The difficulty of this site was its mixture of chemistry. Acidic and basic side chains lay close together along the target's helices, beside small greasy patches and a loop rich in polar groups. A binder therefore had to match charges at one end and bury apolar side chains at the other, within a single small footprint. The target was a winged helix-turn-helix domain-containing protein from Vibrio, possibly only one domain of it; the binder was a nanobody. Every structure and every verdict on binding given here was computed, and none was measured.

Target sequence: MSKVTQAKQVIEHVAKYGSINSIEAIRHYGITRLSAVVYSLKNTQHALKEGTRDGKFTVYVPDFDARLGALKAAQEVELRDAKTGADAARISAHYTALFMKVHQQMK

Starting nanobody: QVQLVESGGGLVQPGGSLRLSCAASRSITLFYRMGWYRQAPGKERESVASHSDDGSTNYADSVKGRFTISRDNAKNTVYLQMNSLKPEDTAVYYCTTFHDVLFEESWGQGTQVTVSS

Backbone model:
């Protein structure tokens, strides 16, 4: 199973349950190196950080500041590269929806 | 999501050349990894070539020295130059993208390449 596939499993798990730890990753997805998967999501709209520990196990939770930062950086590049006002408007609407989705998750 | 349209496929004799084009619906500069995959009948899809946003390229061993991937960011277009074509290169060729920040991939519909005498 590819690293991209494992990352998608982690993304979906955190979206559904709010967090993931290494035991859940092994039991549900066969992921033996969760920290490597978390590292691969760094600087993406799915960034994770260490949360409150569950006993001796590291728990990963959404990193909302990192997610918003990554989206802002991507938006700035896409708007800079936009060739028409129509393209810029489409890009702005797309990123507005993404920012709203992150803000909804923060509640 | 980026829309991708491939063109340039067709029928060619062994030893011939083709240039595939992939037009993207938006800018493919920063954060985009571009690639070409192919799928022959009854076989699994395989990676052929990739072009990262930093300019690095990778090729399947079976096509090294014969195929060249390039990117024209001004035209939002990726190319695959295929030289010294062999019958085993016969497949549907797909253009792909992956956005490193959005963590999203997109695929074109594919273009048929047939190498036959």
């Amino acid at each position: 199973m590819s690293k991209v596939t494992q990352a998608k499993q982690v993304i979906e798990h955190v979206a559904k349950y709010g967090s993931i730890n290494s035991i859940e990753a092994i039991r549900h997805y066969g992921i033996t190196r969760l920290s490597a998967v978390v590292y691969s999501l760094k600087n993406t709209q799915h960034a994770l950080k260490e949360g409150t520990r569950d006993g001796k196990f590291t728990v990963y939770v959404p990193d909302f500041d990192a997610r918003l930062g990554a989206l802002k950086a991507a938006q700035e590049v896409e708007l800079r590269d936009a060739k028409t006002g129509a393209d810029a408007a489409r890009i702005s609407a797309h990123y507005t929806a993404l920012f709203m989705k992150v803000h909804q998750q923060m509640k | 999501q980026v829309q991708l349209v491939e063109s340039g496929g067709g029928l060619v004799q062994p030893g011939g050349s083709l240039r595939l084009s992939c037009a993207a619906s938006r800018s493919i500069t920063l954060f985009y990894r571009m690639g070409w995959y192919r799928q022959a009948p009854g076989k699994e899809r395989e990676s052929v070539a990739s072009h990262s946003d930093d300019g690095s390229t990778n090729y399947a061993d079976s096509v090294k020295g014969r195929f060249t991937i390039s990117r024209d960011n001004a035209k939002n277009t990726v190319y695959l130059q295929m030289n010294s074509l062999k019958p085993e290169d016969t497949a549907v060729y797909y253009c792909t993208t992956f956005h490193d920040v959005l963590f999203e991939e997109s695929w074109g519909q594919g273009t048929q390449v047939t190498v036959s005498s």

Residues were numbered sequentially along each chain as shown. In the starting model, the nanobody's CDR1 lay over the target's helical residues A74, V77 and D81. There T29 hydrogen-bonded to D81, while L30 and F31 covered the apolar surface. In CDR3, V101 and L102 made backbone hydrogen bonds to Q45 in a target loop, and F103 filled a pocket lined by V4, A7, I11, L41 and H46.

The first mutant carried L30E and Y32I in CDR1 and V101A in CDR3. It was predicted to bind about as well as the starting design, which was kept. E30 still lay against target V77, and A101 kept its backbone pairing with Q45 but lost the packing on A70 and A74. T29 lost its bond to D81, while the unmutated R26 gained a salt bridge with E78. These gains and losses may have offset one another.

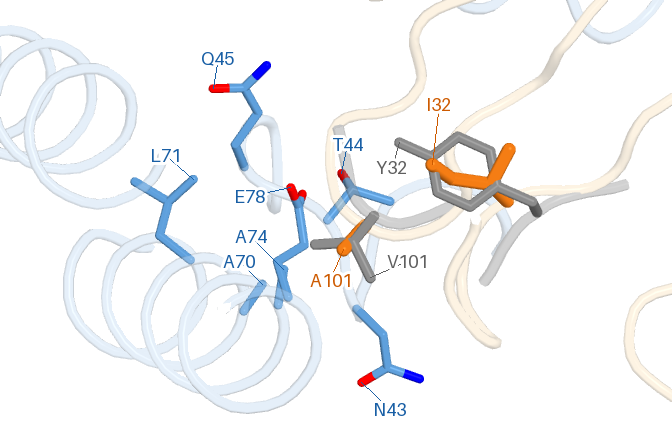
V101A and Y32I near target residues Q45, A70, A74 and E78, with the old side chains in gray, the new ones in orange and the target's residues in blue. Here and below, any dashes link polar atoms that lie close in one sampled model; the discussion ignores those that don't recur across predictions.

The next mutant combined R26K in CDR1 with L102R and F103L in CDR3. It was predicted to destabilize the complex severely and was dropped. R26 had been only loosely placed near E78 and H94, whereas F103 had been buried in its pocket. The model could not place the mutant reliably, so there were no new contacts to compare. L102R brought a charge to a loop beside apolar surface, a plausible source of trouble, but the three mutations were not separated.

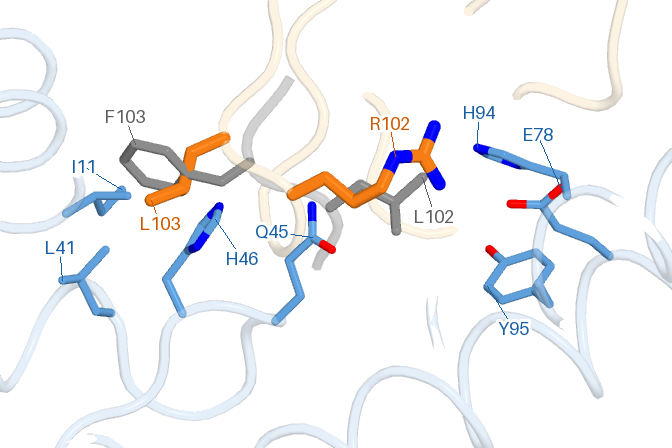
F103L and L102R, with the mutant laid onto the earlier design's pose, near target residues I11, L41, Q45, H46 and H94.

R26H and S27Y, neighbors in CDR1, came next. Together they made a better predicted binder, and both were carried forward. H26 packed on target R90, and Y27 came near D87, R90 and I91, where S27 had only approached D81. T29 lost its bond to D81, but H99 in CDR3 gained one to E78. The two aromatic rings probably suited the flat, charged face of R90 better than the original pair, though this mutant could not divide the credit.

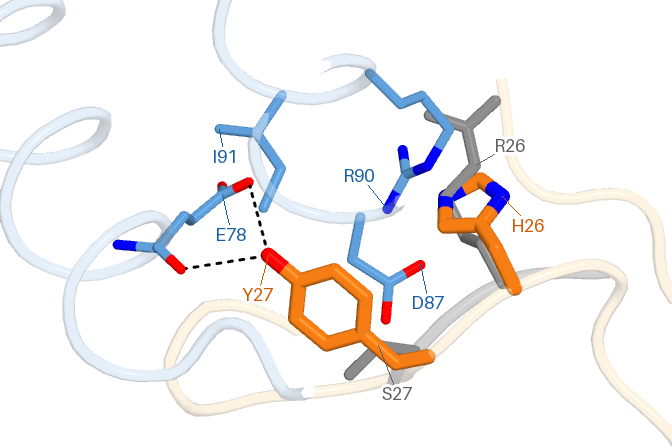
S27Y and R26H, with the old binder laid onto the new pose, near target residues E78, D87, R90 and I91.

Y27K then replaced the new tyrosine, and the mutant was a poorer predicted binder than the best design so far; Y27 stayed. The lysine left the neighborhood of D87, R90 and I91 for a loose position between D81 and K83. Any attraction to the acid was probably offset by the like charge of K83.

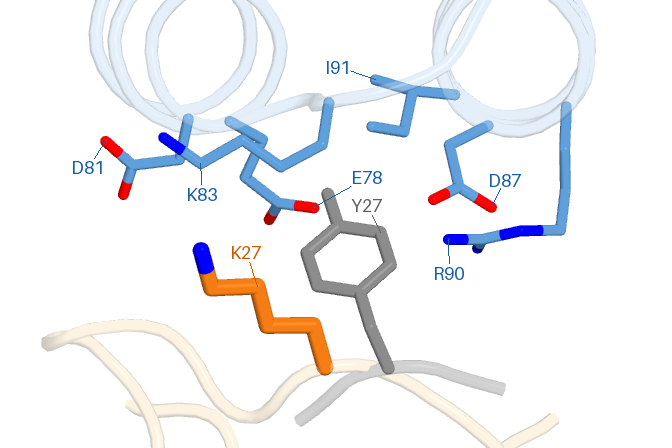
Y27K near target residues D81, K83, D87, R90 and I91.

F98L, at the start of CDR3, left predicted binding essentially unchanged and was not adopted. F98 had made no steady contact with the target, and its leucine replacement only came near V4. Elsewhere L102 gained packing on Y95, and E104 a hydrogen bond to H94, yet these did not register as a net gain. The contacts do not explain why.

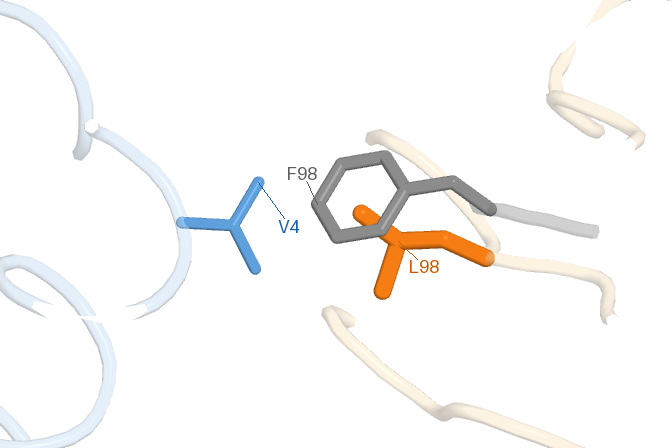
F98L near target residue V4.

The following mutant paired F31A in CDR1 with F103G in CDR3. It was predicted to be far less stable than the best design so far and was rejected. F31 had packed on A74 and V77, and F103 on A7, I11, L41, T44 and H46. No reliable pose was obtained for the mutant. Glycine has no side chain to fill the pocket, which probably contributed, but F31A changed at the same time.

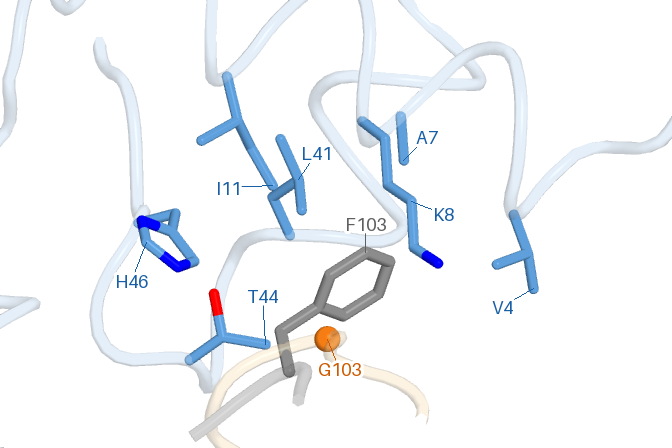
F103G, with the mutant laid onto the earlier design's pose, near target residues A7, I11, L41, T44 and H46.

F98L returned together with E105D, at the far end of CDR3. This mutant was a much poorer predicted binder, and neither mutation was kept. E105 had formed a salt bridge with target K8; the mutant had no trustworthy pose in which to examine D105. Because F98L alone had been neutral in the same design, the loss pointed to E105D. Aspartate keeps the charge but is shorter, so it probably reached K8 less well.

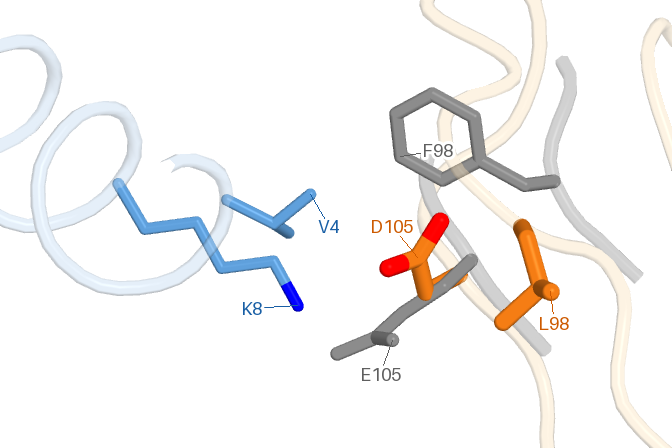
E105D and F98L, with the mutant laid onto the earlier design's pose, near target residues V4 and K8.

F98W and F103I were then combined in CDR3, and a large predicted destabilization followed, so the best design so far stood. The pose was again unreliable. F98W added bulk at a position without steady target contacts, while F103I reduced the side chain in the pocket. Either change, or the pair, could have been responsible.

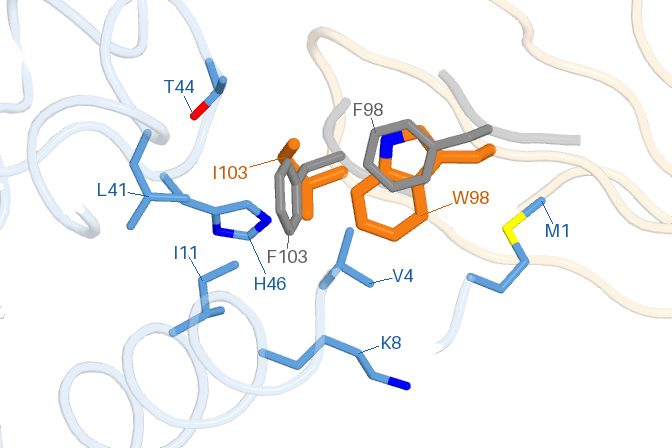
F103I and F98W near target residues V4, I11, L41, T44 and H46.

Y27S, F31A and F103I made up the next mutant. It was predicted to stabilize the complex, and all three mutations were carried forward. S27 remained only loosely near D87 and R90, and A31 sat lightly near V77, E78 and D81. I103 still packed on I11, T44 and H46. L102 gained packing on Y95 and E104 a hydrogen bond to H94, although E105 lost its packing on K8. The smaller side chains may have let the loops settle differently, but the credit remained shared. F103I was evidently acceptable in this setting.

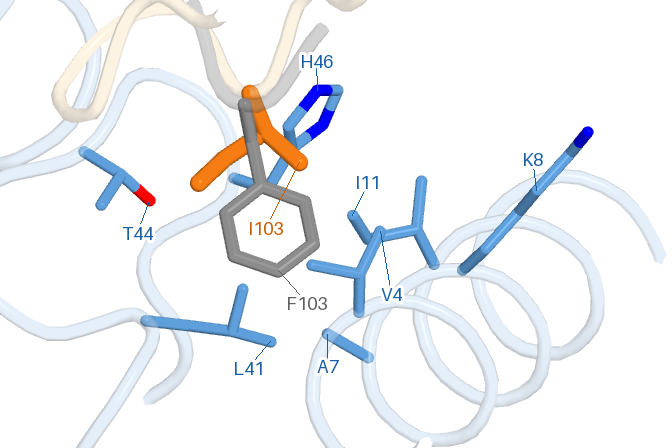
F103I near target residues A7, I11, L41, T44 and H46.

A31K put a long, charged side chain at the new alanine in CDR1. The mutant was predicted to bind far more weakly, and A31 was retained. K31 packed on V77 rather than pairing with the nearby acids, and the hydrogen bonds from T29 to E78 and from E104 to H94 disappeared. The lysine was probably too bulky for this close contact.

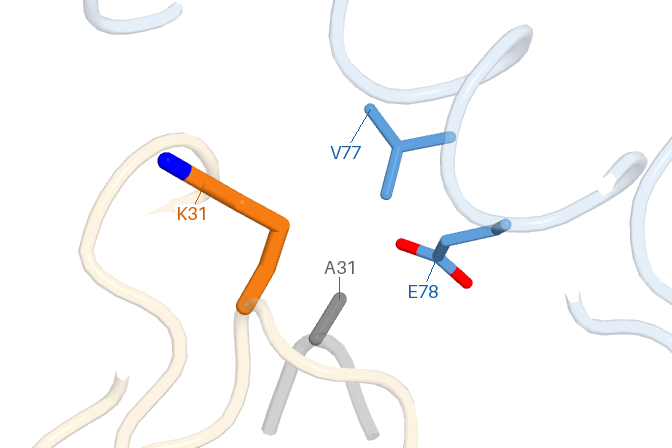
A31K near target residues V77 and E78.

E104T, a single mutation in CDR3, was also predicted to destabilize the complex severely, and E104 was kept. The glutamate had hydrogen-bonded to target H94; no dependable pose showed what T104 did instead. The likeliest reason was reach, since threonine is considerably shorter.

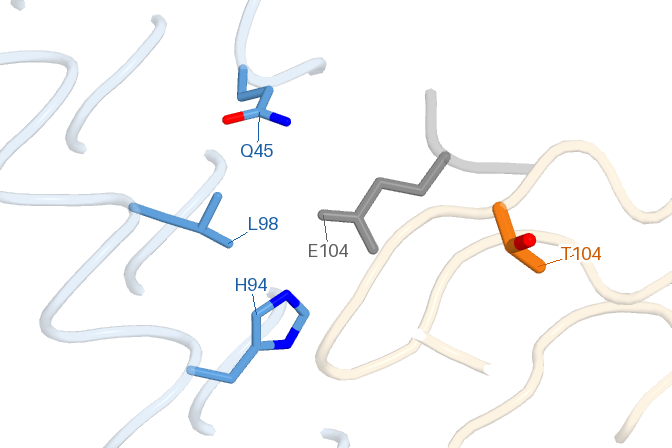
E104T, with the mutant laid onto the earlier design's pose, near target residues Q45, H94 and L98.

L30P in CDR1 was joined by V101S and I103T in CDR3. The result was a far poorer predicted binder, and nothing was carried forward. V101 had packed on A70 and A74, and I103 on I11, T44 and H46; the mutant could not be placed with confidence. Both CDR3 changes exchanged apolar side chains for polar ones on partly greasy surface, a probable cost, but L30P could have contributed as well.

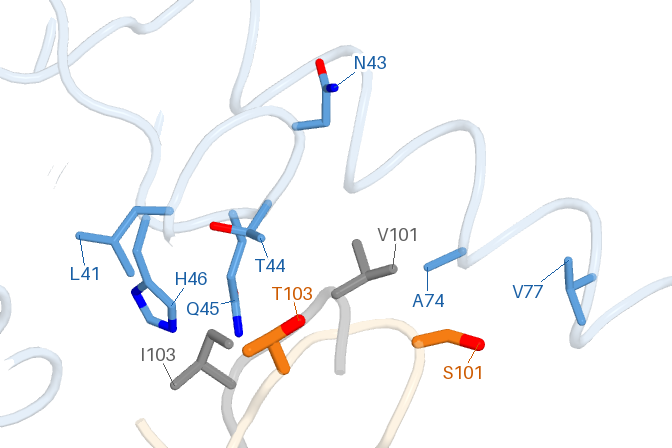
V101S and I103T near target residues T44, Q45, H46, A74 and V77.

S27Y restored the tyrosine in CDR1 as a single mutation. The mutant was a better predicted binder and became the best design so far. Where S27 had only loose contacts, Y27 hydrogen-bonded to D81, packed on D81, K83 and D87, and made a backbone hydrogen bond to R90. Tyrosine's larger, aromatic yet polar side chain probably suited this charged surface. The result also suggested that the previous gain had come from F31A and F103I, together or singly, rather than from Y27S.

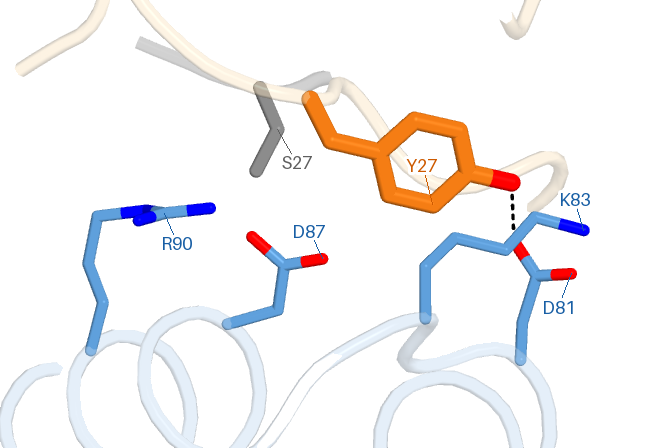
S27Y near target residues D81, K83, D87 and R90.

H26R, A31G and Y32F, all in CDR1, formed the next mutant. Its predicted binding was far worse, and the best design so far was unchanged. H26 had hydrogen-bonded to and packed on R90, but R26 only approached H94. F32 lost the loose contacts of Y32, and Y27 lost its backbone bond to R90. H99 gained a bond to E78, evidently not enough to compensate. The share of each mutation was unresolved.

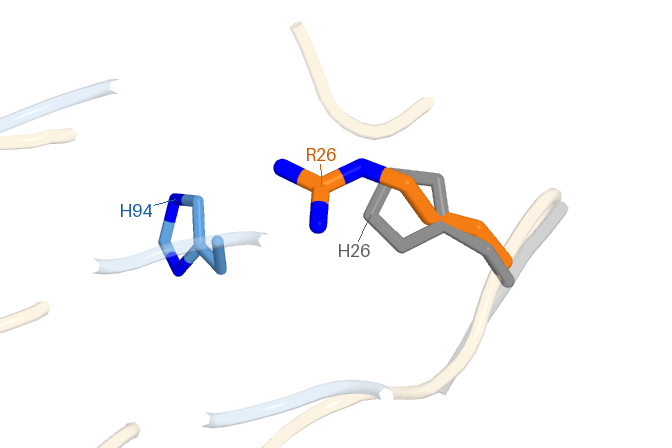
H26R, with the old binder laid onto the new pose, near target residue H94.

H26R was then made alone, and it too gave a poorer predicted binder, though by a smaller margin; H26 stayed. R26 still packed on target R90 but brought a like charge close to it, and repulsion was the probable cost. The larger loss of the triple mutant therefore appeared to need A31G, Y32F or both as well.

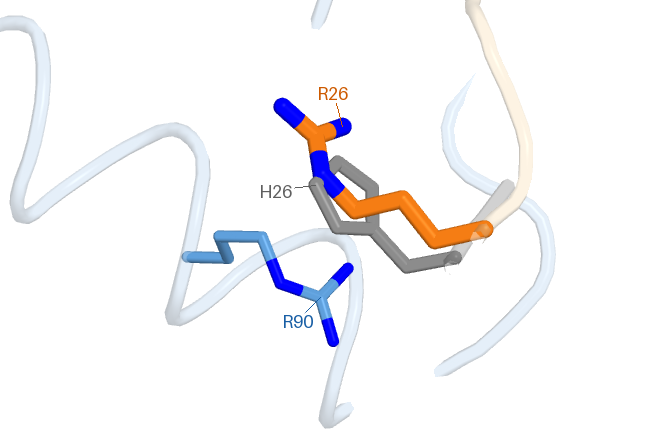
H26R near target residue R90.

Y27P in CDR1 was combined with L102I and I103P in CDR3. The complex was predicted to be strongly destabilized, and the mutations were discarded. Y27 had bridged several charged residues, L102 had packed on Y95 and target L98, and I103 on T44 and H46. No credible pose emerged. Two prolines, which restrict the backbone, probably disturbed the loops, but the mutations were not tested apart.

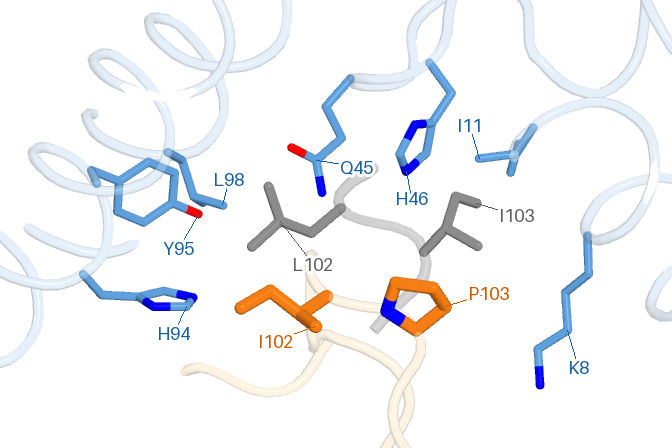
L102I and I103P, with the mutant laid onto the earlier design's pose, near target residues I11, Q45, H46, Y95 and L98.

H26Y and L30F in CDR1, with E104M in CDR3, gave a mutant predicted to be equivalent to the best design so far, which was retained. Y26 kept the packing on R90 without the hydrogen bond, and F30 preserved both the backbone bond to D81 and the packing there. M104 packed on H94 where E104 had hydrogen-bonded. Methionine's length probably allowed that contact to survive in another form, though opposing effects could have been hidden within the trio.

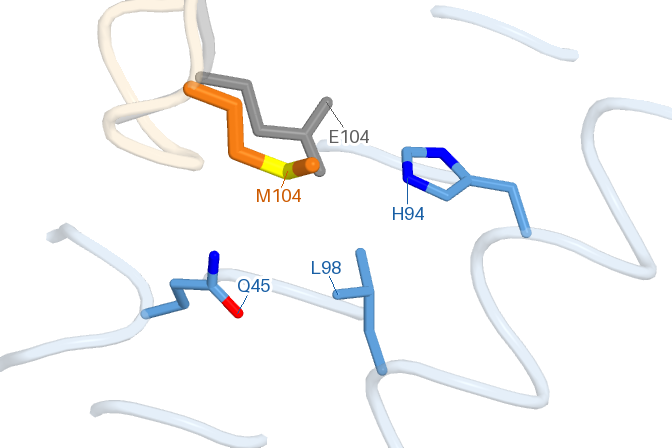
E104M near target residues Q45, H94 and L98.

The last mutant carried Y27K, T29P and L30P, all in CDR1. It was predicted to bind far more weakly and was not adopted. K27 lay close to the like charge of K83, P29 lost the hydrogen bond to E78, and P30 lost the backbone bond to D81. The loss of these polar contacts probably mattered, but no single mutation could be blamed for all of it.

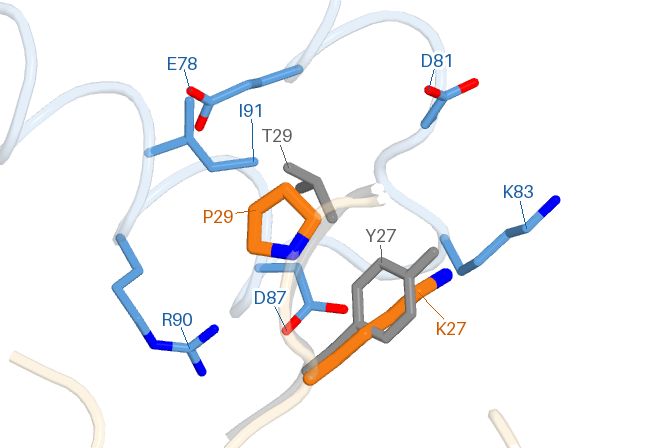
Y27K and T29P near target residues E78, D81, K83, D87 and R90.

The overall best was thus the S27Y mutant, which differed from the start by R26H, S27Y, F31A and F103I and was predicted to bind far better.

Final nanobody: QVQLVESGGGLVQPGGSLRLSCAASHYITLAYRMGWYRQAPGKERESVASHSDDGSTNYADSVKGRFTISRDNAKNTVYLQMNSLKPEDTAVYYCTTFHDVLIEESWGQGTQVTVSS

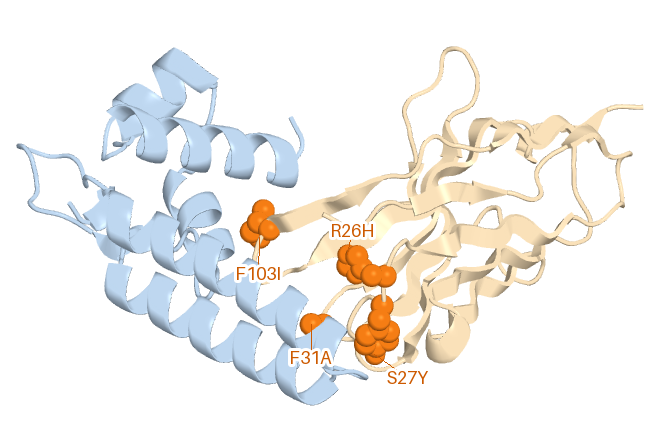
The whole final complex, target in pale blue and binder in pale orange, with the side chains that differ from the start (H26, Y27, A31 and I103) as orange spheres.

For this target, the predictions favored a CDR1 that met the charged helices with aromatic and polar groups. Position 26 called for a ring against R90: histidine served well, tyrosine was tolerated in a neutral trio, and arginine was worse. At position 27 tyrosine surpassed both serine and lysine. T29 supplied a hydrogen bond to E78. Position 30 accepted phenylalanine, and glutamate in the starting design, within neutral combinations, but proline appeared only in failures. Position 31 favored a small alanine over lysine; glycine failed only in company.

In CDR3, the backbone pairing of residues 101 and 102 with Q45 anchored the loop, and L102 added apolar packing on Y95 and L98. Position 103 called for an apolar side chain filling the pocket near T44 and H46. Phenylalanine and isoleucine both served, though isoleucine also appeared in one failure, and leucine, glycine, threonine and proline occurred only in failed combinations. Position 104 favored a side chain long enough to meet H94, glutamate or perhaps methionine, but not threonine. At position 105, glutamate's reach to K8 seemed preferable to aspartate's. Above all, the predictions advised against added positive charge near K83 and R90, and gave reason for caution with proline in either loop.